# Mutational analysis of a minibinder against an ADF-H domain-containing protein

The target is an ADF-H domain-containing protein from Naegleria.

Target sequence: MAGVAISDDVVQSFNNMKLKKEDAPSQAIKFKMSNDLKSVEVLEKVPKGTSYEEIVASLPEDDCLYAVVDFHYDNEDGHREKMIFINWAPVKAPIKKKMVYAATKGSVKDKLVGISLEIQATDKSEVDAKTVIDKCNLISK

Starting binder sequence: QNYYELILDMGLTKEEKKEYVRIFKKGVEKKLSAEEVLEILQKYYPEFSGGSEVMIEVVKKFLKALQ

Predicted complex (target, then binder):
């Protein structure tokens, strides 16, 4: 299907974060479609050490994006790290954007090898730390 | 990717879901083209004004998944 292209920088930045090959380490990467909707591009690399709460607070209230987060949490077996993918489609986002992001999400995820958990969220409570920890514990061994 | 997964990934409000799902189901029932469905969307959602090649392909994906 000819549609939204996935820029090479999306895959390269994710792999560099996952493999810890960044000169300036990231805690998360945000991706956004270009204004003409022809490509998915890197919007921002969030510096390592940024709290998960700050990352969630930064999600726009009136626009869609994708994010990957190196999520750190503890469970009964110790410290865990999981790469999570957030499909952010907030209530105030235009339905055109919601539609295009939903249609493109699979293509993006297919190129991002190593995602442990995908979360679709329409408000910040659906992606807060407690919610993510609960979901991570459901998929743990 | 099936239609239900696409709809969930949109994160529609209850009001948006009601109108959006009805438009697409009618499109399949009446065998409307992607261009015709996009025209209907434009009537309900001004942000769809001006068809684009990307939007036509996106509409085709939703129609195909519903079939």
């Amino acid at each position: 299907m000819a549609g939204v292209a996935i820029s090479d920088d999306v895959v390269q930045s994710f792999n560099n974060m996952k493999l810890k090959k960044e000169d300036a380490p990231s805690q998360a990467i945000k991706f956004k479609m270009s204004n003409d909707l022809k490509s998915v591009e890197v919007l921002e690399k969030v510096p390592k050490g940024t709290s998960y709460e700050e990352i969630v607070a930064s999600l726009p209230e009136d626009d869609c994006l994708y994010a990957v987060v190196d999520f750190h949490y503890d469970n009964e077996d110790g410290h865990r790290e999981k790469m999570i993918f957030i499909n952010w489609a907030p209530v105030k986002a235009p339905i055109k954007k919601k539609m295009v992001y939903a249609a493109t999400k699979g293509s993006v995820k297919d190129k991002l090898v190593g995602i442990s958990l995908e979360i679709q969220a329409t408000d910040k409570s659906e992606v807060d730390a407690k919610t993510v920890i609960d979901k991570c514990n459901l998929i743990s061994k | 990717q099936n239609y239900y997964e696409l709809i969930l990934d949109m994160g529609l409000t209850k009001e948006e879901k009601k109108e959006y799902v009805r438009i697409f189901k009618k499109g399949v029932e009446k065998k409307l083209s992607a261009e015709e469905v996009l025209e209907i969307l434009q009537k309900y959602y001004p942000e769809f004004s001006g068809g684009s090649e990307v939007m036509i392909e996106v509409v085709k994906k939703f129609l195909k998944a519903l079939q």

All structures and effects on binding are computed predictions, not measurements.

## 1. G11K and K61R

The G11K/K61R variant shows a large loss of predicted affinity relative to the starting binder, which remains the working design. In a binder loop, G11 only grazes the target, whereas K11 lies against target Q120 and T122 and forms a salt bridge with E126. In binder helix 4, R61 keeps the hydrogen bond to the backbone of target A103 but no longer rests against that residue. The new contacts accompany a net loss that cannot be assigned to either mutation.

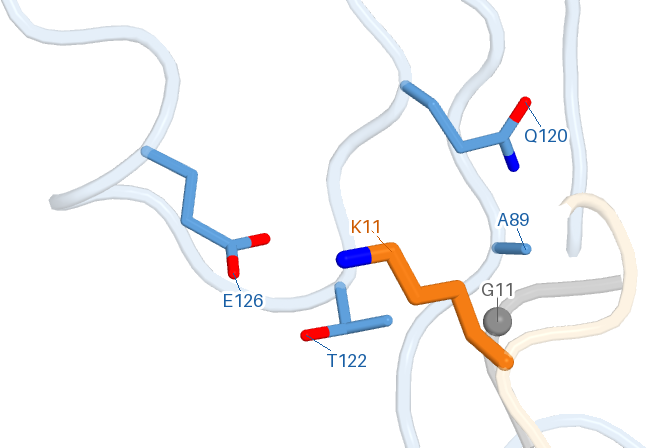
G11K beside target A89, Q120, T122 and E126, with the old side chain gray, the new one orange and target residues blue. These views use one predicted model apiece and draw its polar contacts as dashes; the text counts only contacts that most of the models share.

## 2. G51N and E57P

Carrying G51N and E57P, the binder is predicted to bind better and becomes the working design. Loop residue G51 has no stable contact, but N51 nestles against target L37 and K96 and hydrogen-bonds to K96 and the D36 backbone. P57, in helix 4, meets target A2. Binder S49 and G50 gain backbone hydrogen bonds to target K96, and binder E53 pairs with target K38, although binder V58 leaves target V100. An amide both donates and accepts hydrogen bonds, which plausibly suits this site, but the proline may also contribute.

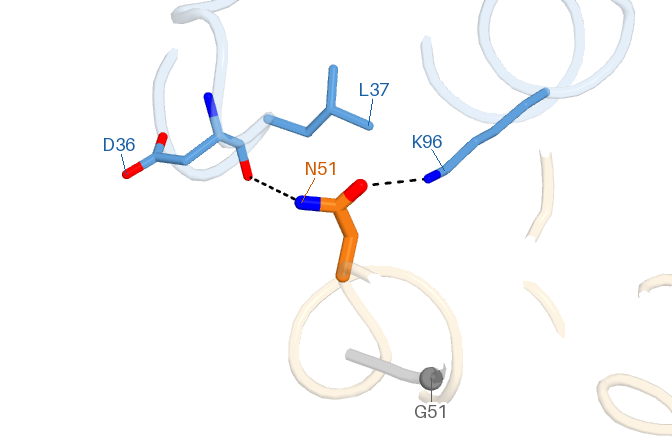
G51N with target D36, L37 and K96, the old binder superimposed on the new pose.

## 3. E47D and S52D

Against the target, E47D with S52D makes for an essentially unchanged binder in the prediction, and neither is retained. Loop residue E47 lies along target P94, I95 and K96 and hydrogen-bonds to the backbone there, while the shorter D47 scarcely reaches them. Binder position 52 makes no lasting contact in either form. The glutamate's contacts appear dispensable in this context.

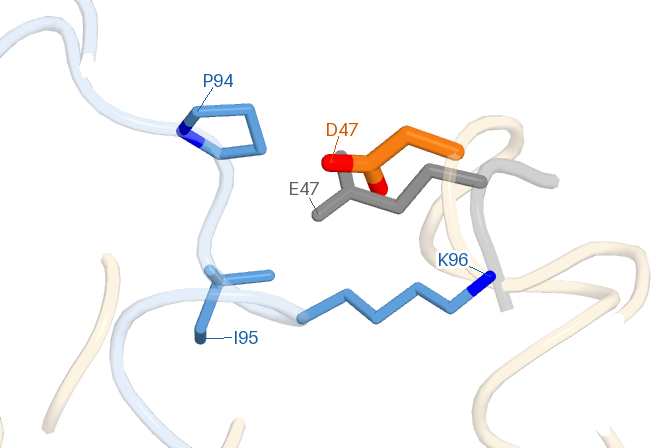
E47D beside target P94, I95 and K96.

## 4. D9A

In this model, D9A appears to leave the binder no better or worse at binding, and the working design keeps D9. This helix 1 aspartate forms a salt bridge with target K105 but also sits near the like-charged target E118. A9 still touches target A102 and makes backbone hydrogen bonds to N87 and Q120. The lost attraction may be offset by these bonds and by relief of the repulsion.

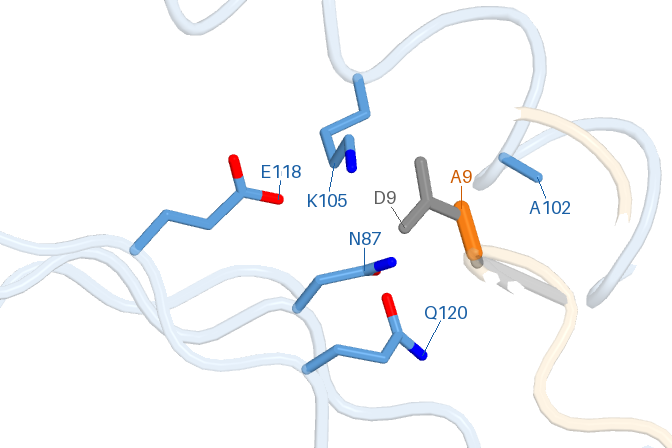
D9A with target N87, A102, K105, E118 and Q120.

## 5. L6K and V54R

In the modelled complex, the L6K/V54R variant binds less favorably than the working design and is dropped. V54, in helix 4, rests against target L37 and K38; R54 extends to target G3, V4 and L37 and hydrogen-bonds to T104 and nearby backbone. In helix 1, K6 loses the leucine's faint contact with target A102 and A103, and binder D9 disengages from target A102 and K105. A lysine near target K105 could unsettle helix 1, though the mutations are not separated.

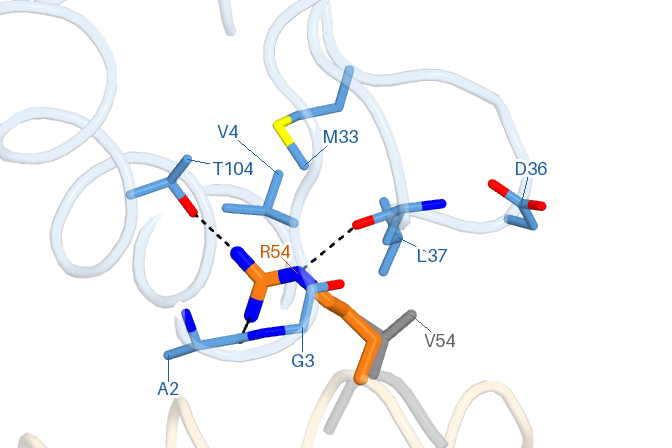
V54R among target A2, G3, V4, M33, D36, L37 and T104.

## 6. L6W, G11D, S49Q and M55Y

Combining L6W, G11D, S49Q and M55Y gives a large loss of predicted affinity, and the working design stands. The variant cannot be placed reliably on the target, so its contacts are unknown. Beforehand, binder M55 sits against target K96 and V100, binder S49 makes a backbone hydrogen bond to K96, and binder L6 and G11 skim the surface. Bulky aromatic rings at positions 6 and 55 may not fit.

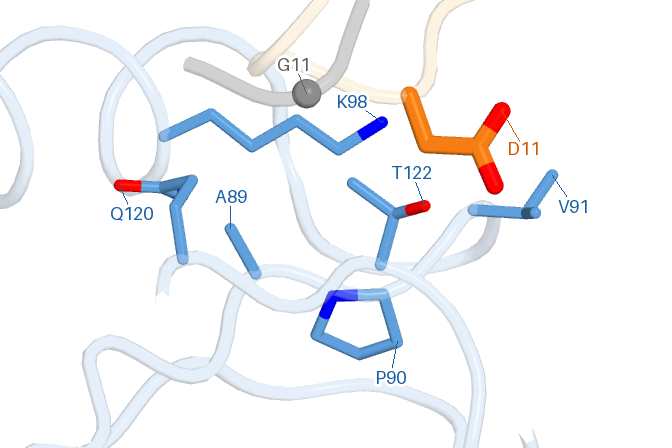
G11D with target A89, P90, V91, K98, Q120 and T122.

## 7. D9Y, G11Q, E47D and V54Q

With D9Y, G11Q, E47D and V54Q, the binder is expected to bind worse than the working design, and none is kept. Y9 trades the salt bridge to target K105 for a hydrogen bond, Q11 meets target A89 and T122, and Q54 preserves the valine's contacts. D47 again falls short of target P94 to K96. The bond from binder N51 to target D36 and the salt bridge from binder E53 to target K38 disappear, which may account for part of the decline.

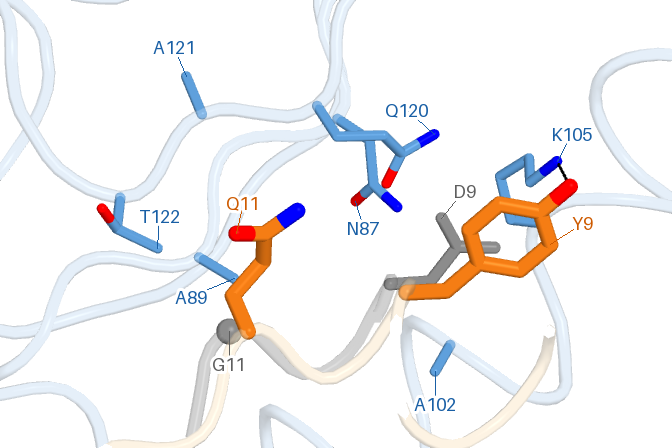
D9Y and G11Q with target N87, A89, A102, K105, Q120, A121 and T122.

## 8. E53D

E53D makes for a binder of about the same predicted strength and is not carried forward. Either acid at this helix 4 position forms a salt bridge with target K38. The flexible lysine can probably accommodate the shorter side chain.

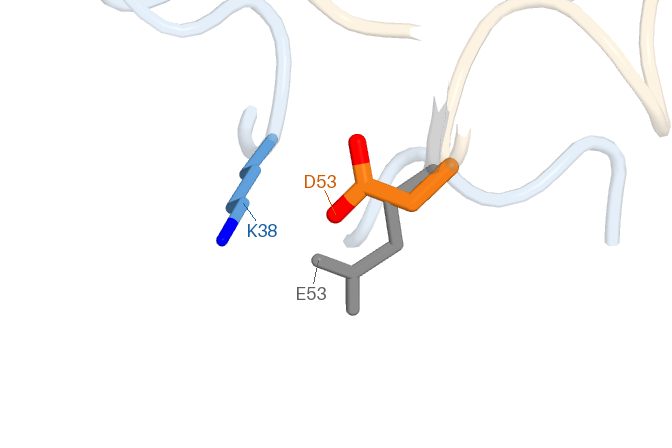
E53D opposite target K38.

## 9. F48V

In this model, F48V appears to leave the binder better at binding the target, and the variant becomes the working design. Loop residue F48 contacts target I95, K96 and M99, whereas V48 contacts only K96. Elsewhere, binder M10, V54 and M55 gain contacts with target I95, V100 and M99, respectively, while others lapse, including that of binder F24 with M99. The smaller hydrophobic side chain may let its neighbors settle more closely against the target helix.

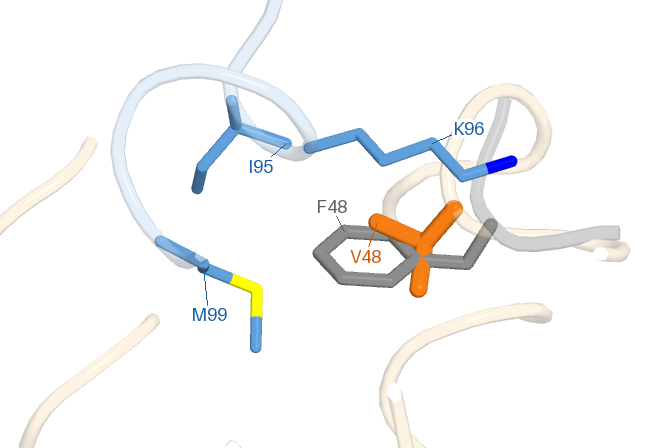
F48V with target I95, K96 and M99.

## 10. G50H

In the computed complex, the G50H variant binds less favorably than the working design and is set aside. Both residues merely brush target K96. Their loop neighbors change, however: binder S49 loses its backbone hydrogen bond to K96, and binder N51 its bond to target D36. Glycine may permit a backbone conformation that presents both neighbors to the target.

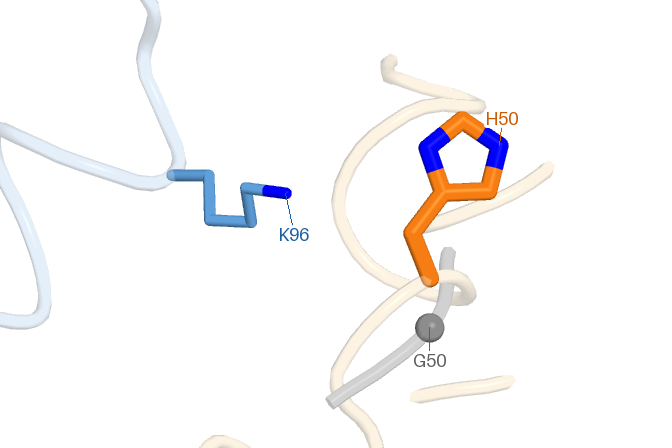
G50H near target K96.

## 11. L8D, K17R, E47D and L66F

The variant with L8D, K17R, E47D and L66F gains predicted affinity and becomes the working design. E47 hydrogen-bonds to the backbone of target I95, while D47 engages that of K96 as well. Binder position 8 stays at the margin of target Q120, and positions 17 and 66 have no persistent target contact. Binder F62 regains target M99, while binder M10 and L12 release target I95. Aspartate makes bonds here that it misses in designs 3 and 7, perhaps because V48 repositions the loop, but its share of the gain is not isolated.

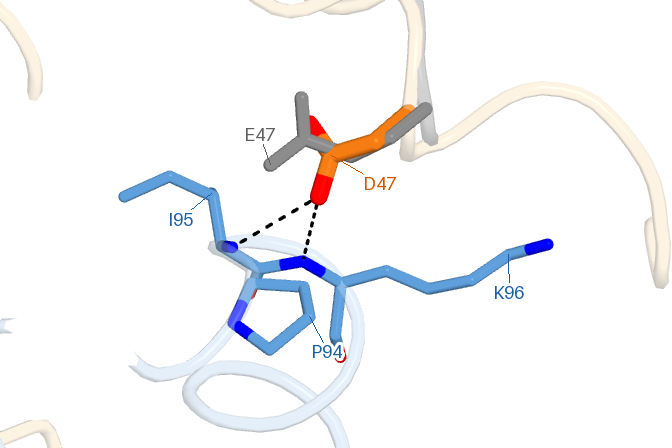
E47D with target P94, I95 and K96.

## 12. M10F, E16N, E53R and M55I

Carrying M10F, E16N, E53R and M55I, the binder is predicted to bind far worse than the working design, which is retained. No dependable bound arrangement emerges. The mutations remove the acids that pair with target K98 and K38, and they replace flexible methionines around target M99 with stiffer side chains. Both charge and shape complementarity could suffer.

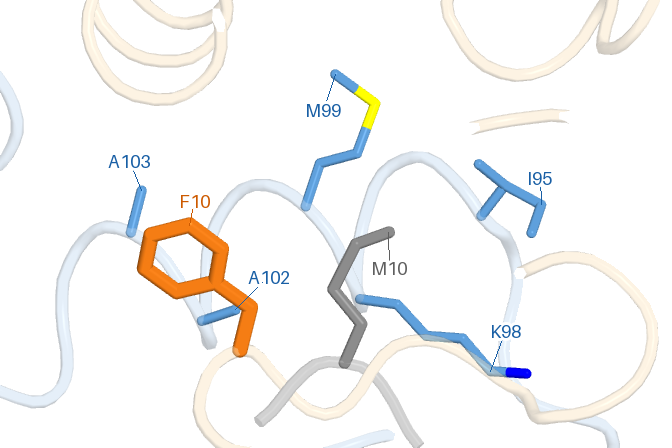
M10F with target I95, K98, M99, A102 and A103, the variant superimposed on the earlier design's pose.

## 13. L6I, G11A, L41F and V59L

Against the target, L6I, G11A, L41F and V59L make for a far worse predicted binder and are discarded. L6 now rests on target A102, which I6 hardly reaches. A11 adds contacts with target A89, T122 and K98. Binder F41, in helix 3, still touches target M99, binder L59 stays peripheral, and binder M55 loses target V100. These modest shifts do not readily explain so large a decline.

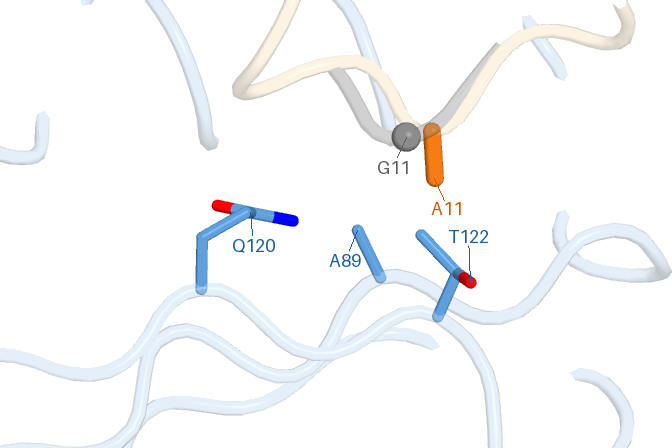
G11A beside target A89, Q120 and T122.

## 14. E5W, L6Q, D8N and D9Q

In this model, E5W, L6Q, D8N and D9Q appear to weaken binding, so the working design is unchanged. All lie in helix 1, where W5, Q6 and N8 make no stable target contact. Q9 hydrogen-bonds to target K105 in place of the salt bridge and also engages target Q120. Because losing that salt bridge is tolerated in design 4, the lost contact between binder L6 and target A102 is a plausible contributor.

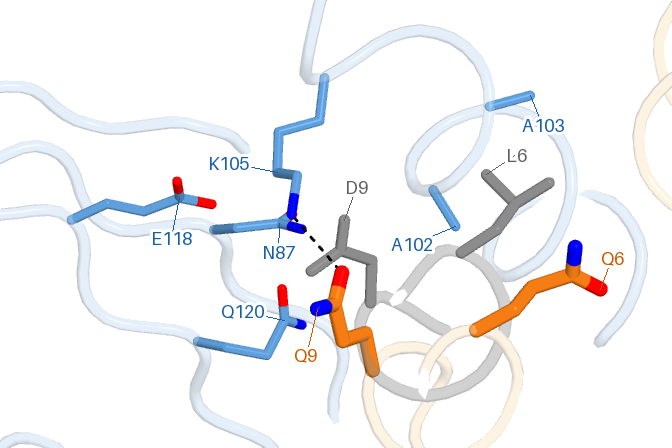
D9Q and L6Q with target N87, A102, A103, K105, E118 and Q120.

## 15. L6V and D47A

In the modelled complex, the L6V/D47A variant binds far less favorably than the working design and is not kept. The shorter V6 only grazes target A102, and A47 has no carboxylate to accept hydrogen bonds from the backbone of target I95 and K96. Binder D9 and L41 also lose their links to target N87 and M99, respectively. Loosening separate parts of the interface together may explain the size of the loss.

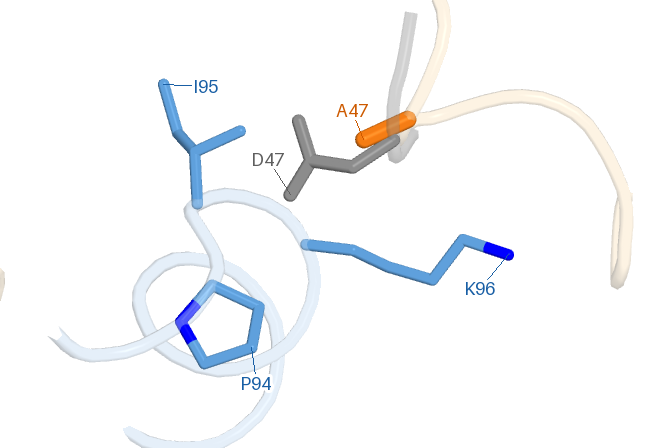
D47A beside target P94, I95 and K96.

## 16. E53Q and V58L

The E53Q/V58L variant loses predicted affinity, and the working design stands. Q53 reduces the salt bridge with target K38 to a hydrogen bond. V58 fits against target M99, V100 and A103, but L58 retains only V100. Binder V54 and M55 also lose target V100, and binder K61 no longer rests on target A103. The longer leucine may prop helix 4 away from the target, although the lost charge could matter too.

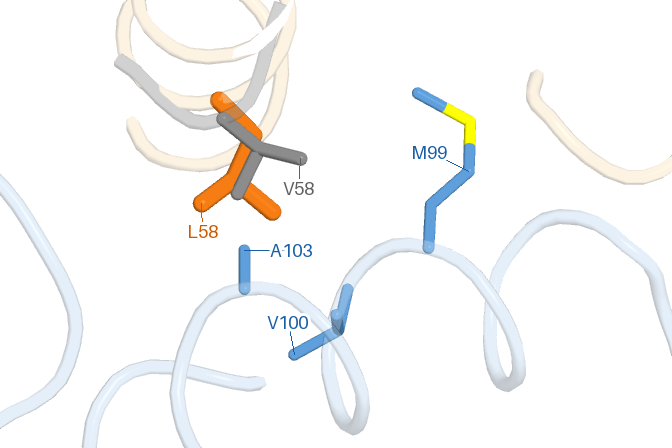
V58L with target M99, V100 and A103.

## 17. L6N and L41Q

Bearing L6N and L41Q, the binder is expected to bind far worse than the working design, and both leucines stay. N6 makes only glancing contact with target A102 and A103, Q41 remains against target M99, and binder D9 loses its backbone hydrogen bond to target N87. Polar amides are probably poor substitutes beside these nonpolar side chains, which offer no hydrogen bonds in return for displaced water.

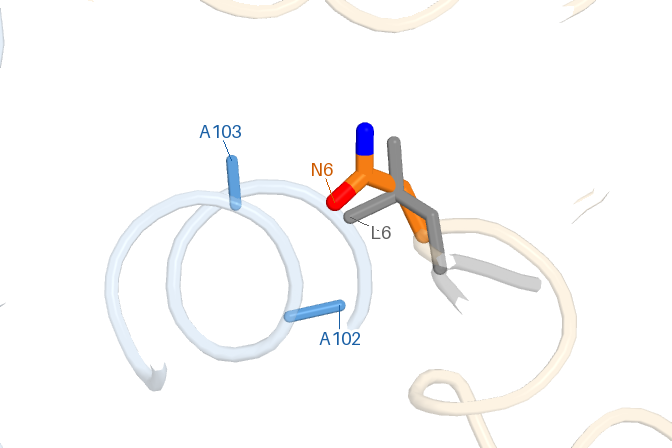
L6N near target A102 and A103.

## 18. M10F and E16Y

M10F with E16Y makes for a far worse binder in the prediction, and neither is adopted. In helix 1, F10 touches target K98, M99 and A102, as the methionine does. In helix 2, Y16 gives up the salt bridge with target K98 and finds no other partner. Binder M55 also loses target V100. The missing charge pair, a poorer fit of the rigid ring, or both may be responsible.

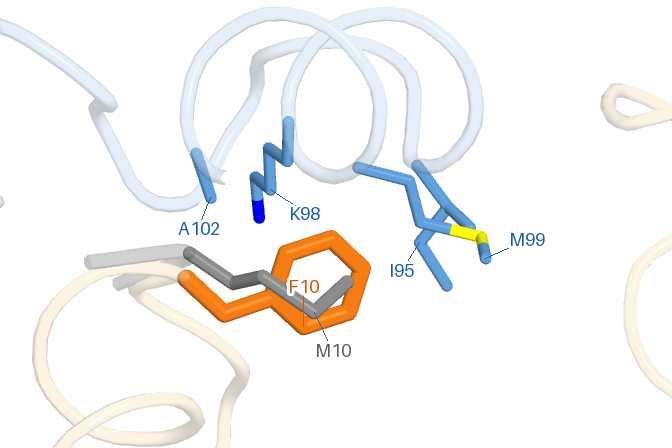
M10F with target I95, K98, M99 and A102.

## Final design and target preferences

The best design overall is design 11, which carries L8D, K17R, E47D, F48V, G51N, E57P and L66F. It is predicted to bind far better than the starting binder, and its interface is modelled with confidence.

Final binder sequence: QNYYELIDDMGLTKEERKEYVRIFKKGVEKKLSAEEVLEILQKYYPDVSGNSEVMIPVVKKFLKAFQ

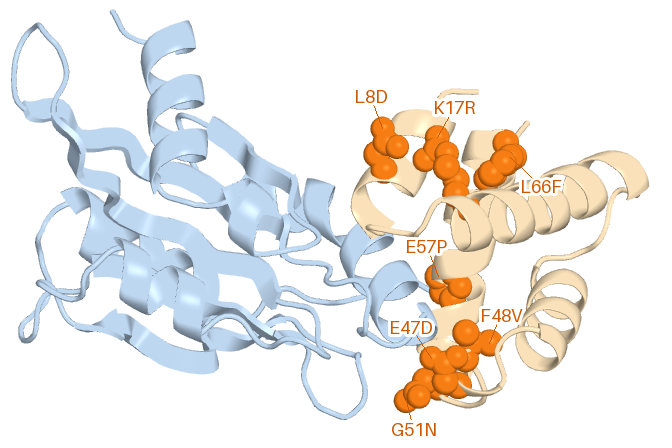
The final complex, with the target pale blue, the binder pale orange and side chains that differ from the start as orange spheres.

The predictions favor a hydrophobic face fitted to the target helix that bears I95, M99, V100, A102 and A103. Binder L6, M10, Y20, L41, Y45, V48, V54, M55, V58 and F62 supply it, with K61 bonding to the backbone of target A103. Fit appears to matter more than bulk, since valine outperforms phenylalanine at binder position 48, the only gain traced to a single mutation.

Around this face, the favored binder has short polar residues, D47 and N51, that bond to the target backbone, and a glycine at position 50. It sets acids at positions 16 and 53 opposite target K98 and K38. Either acid serves at binder position 53, and alanine does about as well as aspartate at position 9.

The predictions disfavor histidine at binder position 50. They also argue against replacing binder L6 or G11, putting phenylalanine at position 10, enlarging V58, or removing the acids at 16, 47 and 53, although these changes are seen only in combination with others.